Substitutions in a two-helix minibinder against a DUF1440 protein

The site on the DUF1440 domain-containing protein from Pseudoroseomonas aestuarii posed a problem of shape as much as chemistry. Its helices mixed greasy side chains with glycines and serines, so a binder had to cover an uneven, largely nonpolar surface while accommodating a few charges.

Target sequence: MRWMVAGLLGGLAGGVATSVAMKGGRQAGLLHDTLDRRGEDWLDRMAGTRRRLGEAGTTLLEQSGHGMASLAFGAGYGALRAQLPHGSPALLGTAYGAGLYAVGIAGIAPRLGITEGERRAGPALAAQRLGMHVLFGLATALVAEAAHARLSASDR

Starting binder, 67 residues: SELIRQYRAARAALRLVERAERRLERAGGDDDDDRRFRRFLEFRRKGAEVLIKVHEAGIRLVARALA

In silico complex, binder last:
Amino acid sequence: MRWMVAGLLGGLAGGVATSVAMKGGRQAGLLHDTLDRRGEDWLDRMAGTRRRLGEAGTTLLEQSGHGMASLAFGAGYGALRAQLPHGSPALLGTAYGAGLYAVGIAGIAPRLGITEGERRAGPALAAQRLGMHVLFGLATALVAEAAHARLSASDR
Amino acid sequence: SELIRQYRAARAALRLVERAERRLERAGGDDDDDRRFRRFLEFRRKGAEVLIKVHEAGIRLVARALA
């Protein structure tokens, strides 16, 4: 129970951290393509969202989709943390973020047609995507740990 | 500040989805594309509602930490 709530709050923080990093990377000219846009483009192909909601509506759904994904993965971290022995949140978060990249971005996304695949994306974009997911996992784990400690203290 | 911006985006997304649901209901369309879009809207509505609740909880925790 408490790890699930902690994971949701951790995922919230991870989503904020990656959003800030994406803004900084775009300002430095390092990020050219976001997975949030790719995901919403895929949903548009599936559901006709741009036709029905317009460009502004689609952009808003891209932003909320980022948040929804962040909470889902944060809840996933919380569920895993509840099952694992005590360990370093930095190591668990890094491993979780790398795992999210490996399974979701390198595996599932190209099979669904969301991306062209990491080999075709090239090493620079793949590294950016991996780094953003590791950042997400690390922020999620650290904040989840702090939130869980606070939730446990409030029960005393 | 980014936390608050994401919260506002979630609330705006919920309003967008609710308006789109009402338009779809008034139009009365029931073909496969309309049913698929209705299911999509239901998913996004529920997601936005959860997002709003978690953001509110996060904002309250930050406010308490700063008090």

All structures and binding outcomes here were computed, and none was measured. Each mutant was made from the best design so far, called the parent. Substitutions refer to the binder, and target residues are identified as such.

1. R38A+R44W+H55Q was predicted to improve binding. On helix 2, R44 had formed a salt bridge with target E40 and hydrogen bonds to target S64 and the L61 backbone. W44 kept only the S64 bond, but extended the packing from target L61 and M68 to L43 and G65. A broad ring plausibly suited this nonpolar patch, although its effect was not isolated. Position 38 had no consistent contact, and Q55 loosened the contact with target L12. This mutant became the parent.

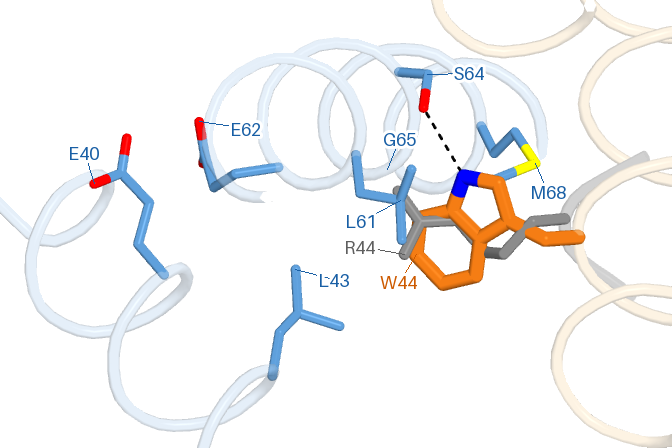
R44W near target E40, L43, L61, S64, G65 and M68, with the old side chain gray, the new one orange and target residues blue. Each close-up shows one of several predicted models, with close polar atoms joined by dashes; the text follows the consensus of the predictions, so the two can differ.

2. L3S+L16Y+A48K+L51S was predicted to impair binding severely. No reliable binding mode emerged. In the parent, L3 had rested against target L12 and V16, L16 against target L53 and G57, and L51 against target S64, G67, M68 and L71. The serines probably removed too much nonpolar surface, while K48 put a charge near target M68.

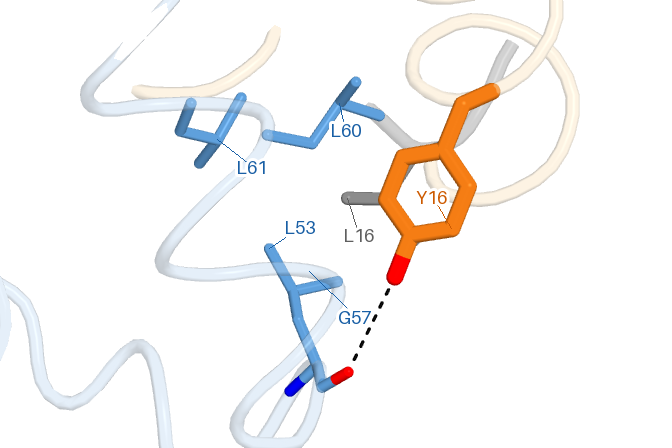
L16Y beside target L53, G57, L60 and L61.

3. For A10S+W44F+A57V+A63D, the prediction was impaired binding. F44 still met target L61, S64 and M68, but lost L43, G65 and the S64 hydrogen bond. Phenylalanine is smaller than tryptophan and has no side-chain donor, making it the likeliest cause. S10 and V57 only grazed the target, and D63 made no lasting contact.

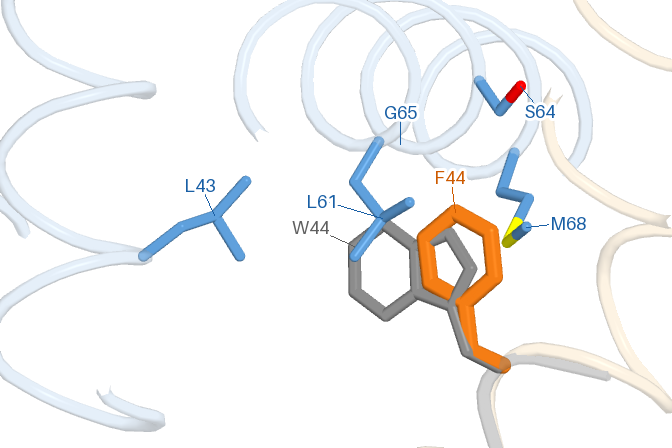
W44F among target L43, L61, S64, G65 and M68.

4. L16F+L51D+V54I was predicted to impair binding sharply. F16 added target L60 and I54 retained target L8 and L71, but D51 lost target S64 and G67. Holding a carboxylate against target M68 and L71 would likely cost hydration with little in return. On helix 1, E2, L3 and Q6 also lost contacts with target V16 or S19.

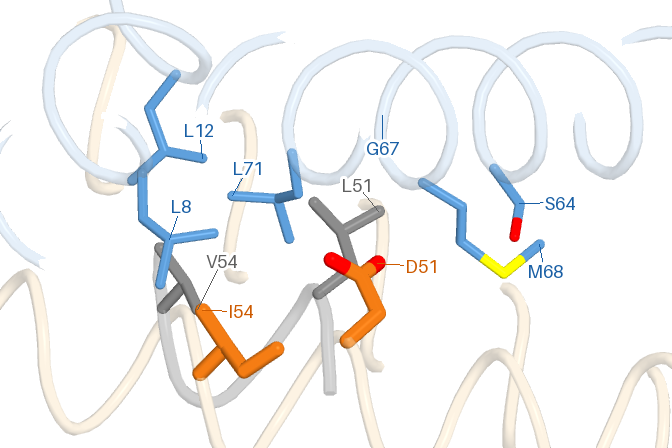
L51D and V54I with target L8, L12, S64, G67, M68 and L71.

5. R5N+A20V+F40L+L51F was also predicted to impair binding greatly. The complex could not be modelled with confidence. N5 removed a like charge near target K23, but F40L shrank a side chain that had spanned target L43, A47, T49 and L61. L51F put a rigid ring where leucine had lain close to target G67. Either packing change could have been responsible.

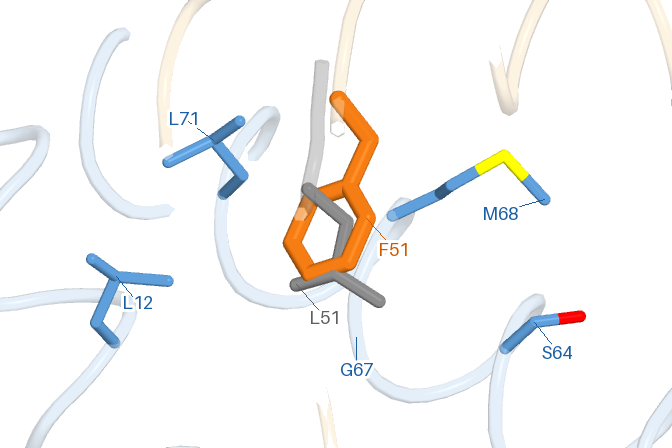
L51F near target S64, G67, M68 and L71.

6. With A10G+R36E+F37L+A48F, predicted binding was heavily impaired. The binder found no dependable placement. F37 had covered target A47, R52 and L53, and leucine offered less surface there. Glycine may also have destabilized helix 1, and F48 may have crowded target M68, which A48 had only brushed. R36 had made no regular contact.

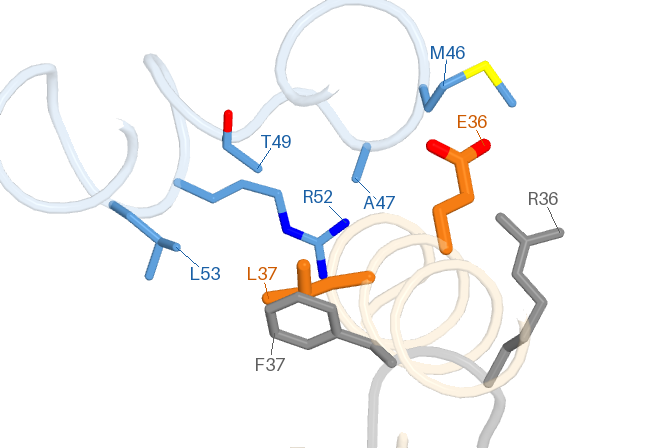
F37L and R36E near target A47, R52 and L53.

7. L51D+Q55D+L61K was predicted to impair binding by a wide margin. D51 kept only target L71, D55 skimmed target L12, and K61 gave up the binder leucine's contact with target L9. The binder shifted, and E2 and L3 lost part of their packing. Placing charges along a nonpolar face was the probable problem.

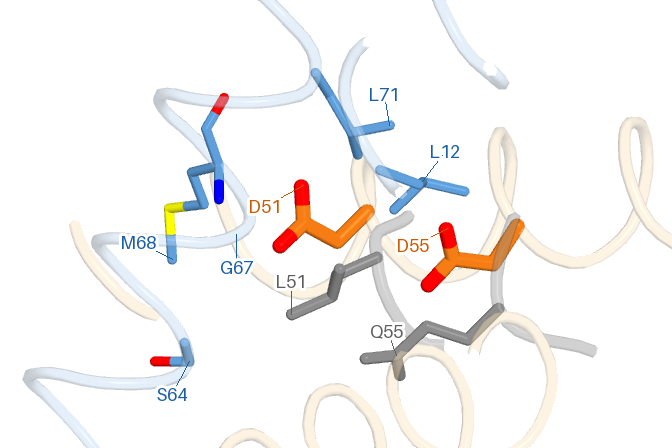
L51D and Q55D beside target L12, S64, G67, M68 and L71.

8. A12V+A13P+L16F was predicted to impair binding drastically. Its position on the target was uncertain. Both alanines had sat against target L60, with L16 nearby at target L53 and G57. Proline lacks the backbone hydrogen that a helix needs, so P13 may have distorted this stretch, while the bulkier neighbors may have crowded it.

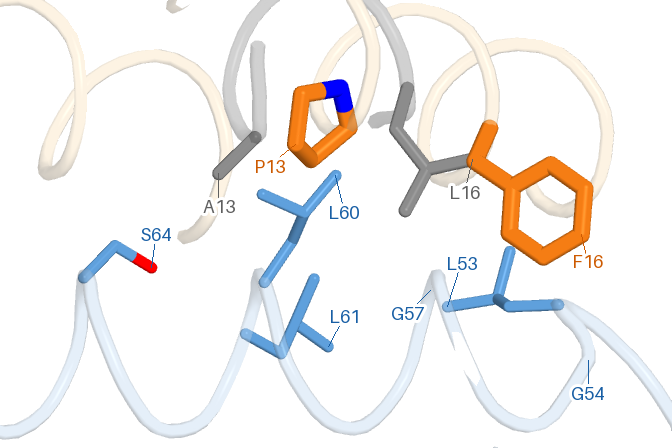
L16F and A13P near target L53, G57, L60 and L61, with the mutant laid onto the parent's pose.

9. Strongly impaired binding was predicted for D34Q+L51W+V54W. Q34 lost the salt bridge to target R52, although binder D33 took it over. W51 lost target L71, while W54 kept target L8 and L71 and added V5. Meanwhile, L3 came away from target L12 and V16, suggesting that the large rings disturbed the seating of helix 1.

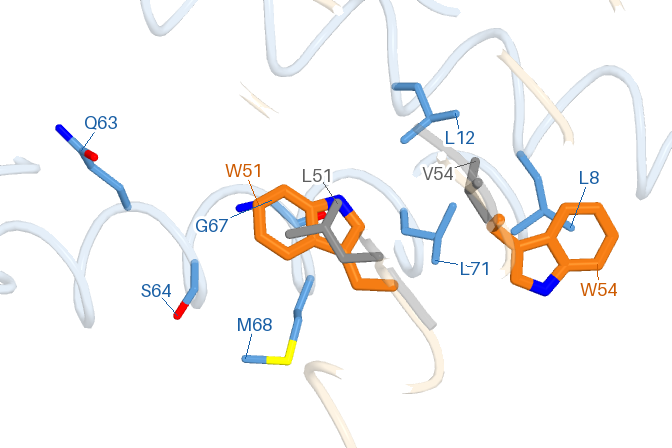
L51W and V54W with target L8, S64, G67, M68 and L71.

10. A10S+E49K+V50F+A67S was predicted to improve binding. V50 had only just reached target L71, whereas F50 lay against both L71 and L8. Extra coverage of these leucines was the most plausible explanation, since S10, K49 and S67 made no persistent contacts, though indirect effects remained possible. All four substitutions were carried into the new parent.

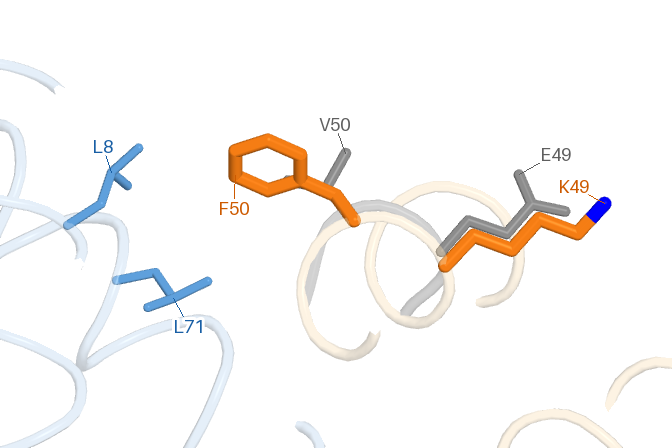
V50F and E49K with target L8 and L71.

11. S1D+R5G+R8I+V54I was predicted to impair binding severely. No trustworthy complex was obtained, and the parent's contacts explained little: S1 and R8 had no stable partners, and R5 had faced the like charge of target K23. Glycine may have frayed helix 1, or I54 may have fitted poorly beside the new F50 at target L8 and L71.

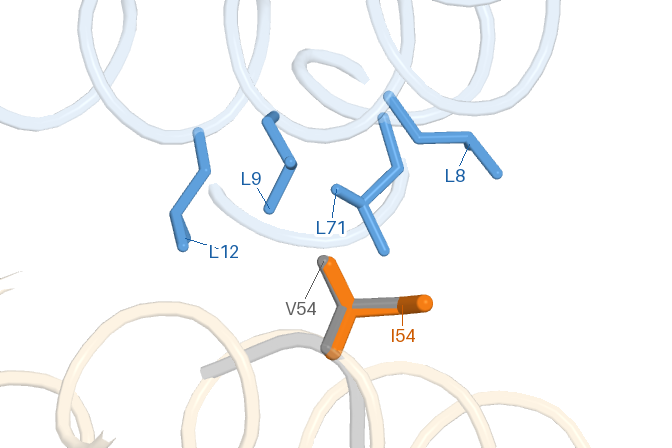
V54I near target L8, L9, L12 and L71.

12. R5V+L16A+R36L+F37L was predicted to impair binding. A16 lost target G57 and only grazed L53, while L37 kept target R52 but lost A47 and L53. The salt bridge from D34 to target R52 also disappeared. Thinner packing around target L53 apparently outweighed any relief from removing the charge near target K23. Position 36 stayed out of the interface.

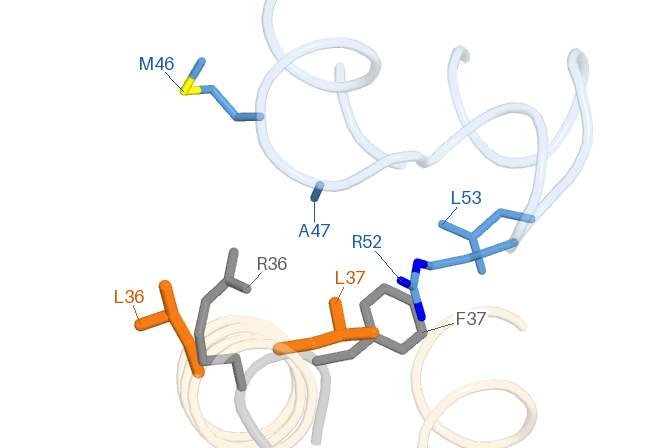
F37L and R36L beside target A47, R52 and L53.

13. E2Q+F37E+L61K brought a large predicted impairment of binding. The model gave no convincing docked arrangement. Q2 could not reproduce the salt bridge to target K23. The other substitutions put charges where F37 had covered target A47, R52 and L53 and binder L61 had met target L9. Any attraction between E37 and target R52 seemed insufficient to compensate.

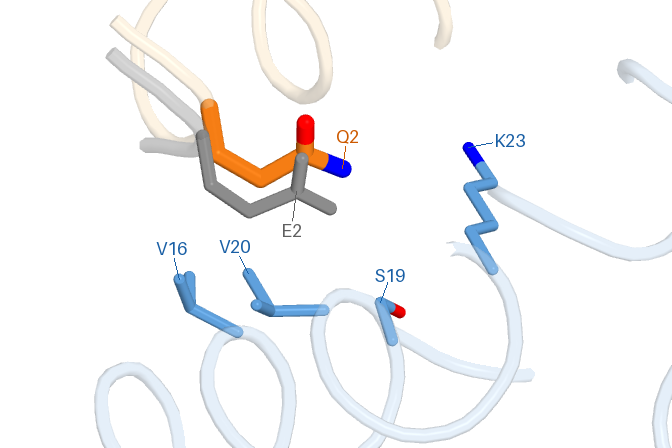
E2Q with target V16, S19, V20 and K23.

14. L16K+L24F+F37W+L51I was predicted to impair binding greatly. K16 and W37 retained their predecessors' partners, I51 lost target S64, and F24 lost a faint contact with target R52. These small differences did not explain the size of the drop. A lysine against target L53, or isoleucine's different branching, may have carried a cost.

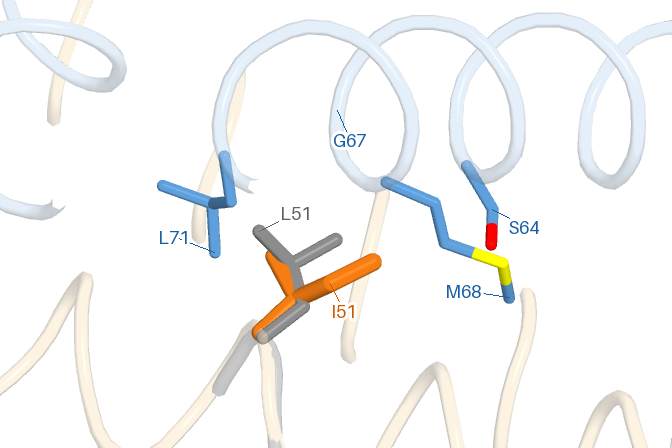
L51I against target S64, G67, M68 and L71.

15. A27R+W44Y+F50V+S67Q was predicted to impair binding markedly. Y44 kept the hydrogen bond to target S64 and added bonds to the backbone of target L61 and G65, but lost L43. V50 lost target L8 and only brushed L71, while positions 27 and 67 made no consistent contacts. The added hydrogen bonds apparently could not replace the nonpolar coverage.

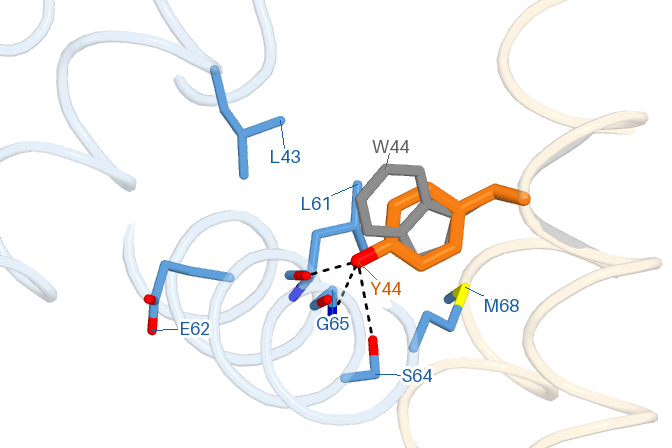
W44Y among target L43, L61, S64, G65 and M68.

16. For W44M+G47M+L51Y, binding was predicted to be badly impaired. M44 kept target L61 and M68 but lost L43, G65 and the S64 hydrogen bond. M47 pressed against target M68, while Y51 lost target S64. E2 also lost its salt bridge to target K23, and L3 left target V16, hinting that the reshaped helix 2 face unsettled helix 1.

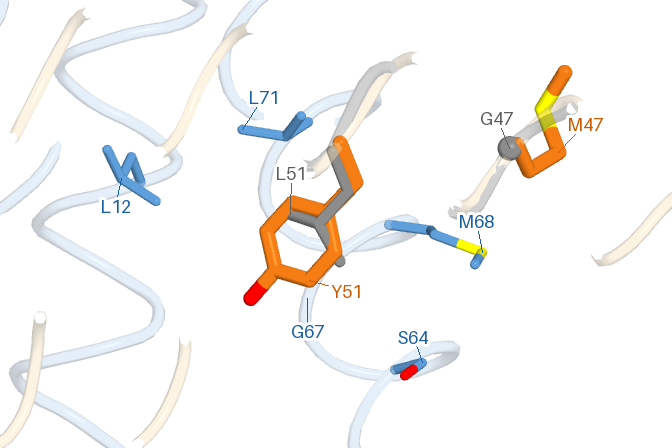
L51Y and G47M near target S64, G67, M68 and L71.

The best design was mutant 10, carrying A10S+R38A+R44W+E49K+V50F+H55Q+A67S. It had a confidently modelled interface and was predicted to bind far better than the starting binder.

Final sequence: SELIRQYRASRAALRLVERAERRLERAGGDDDDDRRFARFLEFWRKGAKFLIKVQEAGIRLVARALS

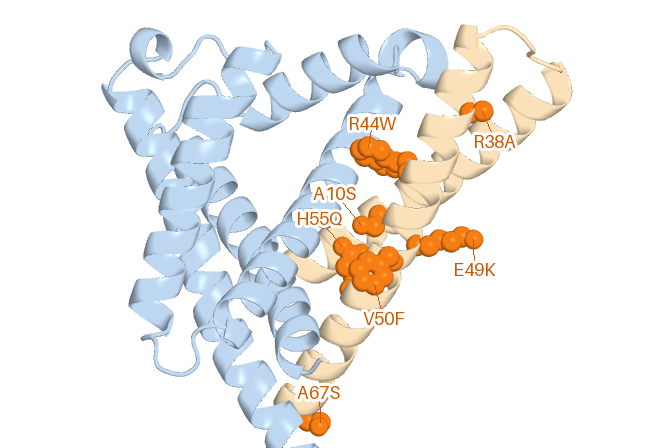
The final complex, with the target pale blue, the binder pale orange and side chains that differ from the start as orange spheres.

Overall, the predictions favored close nonpolar coverage, with large rings at particular binder positions. Tryptophan at 44 spanned target L43, L61, G65 and M68 while hydrogen bonding to S64, and phenylalanine at 50 covered target L8 and L71. Between them, the favored residue at 51 was leucine: every mutant replacing it was predicted to bind far worse, whether the replacement was polar, aromatic or isoleucine. Because substitutions always came in groups, these preferences remained inferences.

The favored design also kept F37, F40 and L16 around target A47, T49 and L53, alanines 12 and 13 against target L60, and L3, V54 and L61 along target L8, L9, L12 and V16. Its polar contacts paired E2 with target K23, Q6 with target S19, and D34 with target R52. The predictions argued against new charges on the nonpolar face, smaller side chains at 37, 44 and 50, extra bulk at 51 and 54, and glycine or proline within helix 1.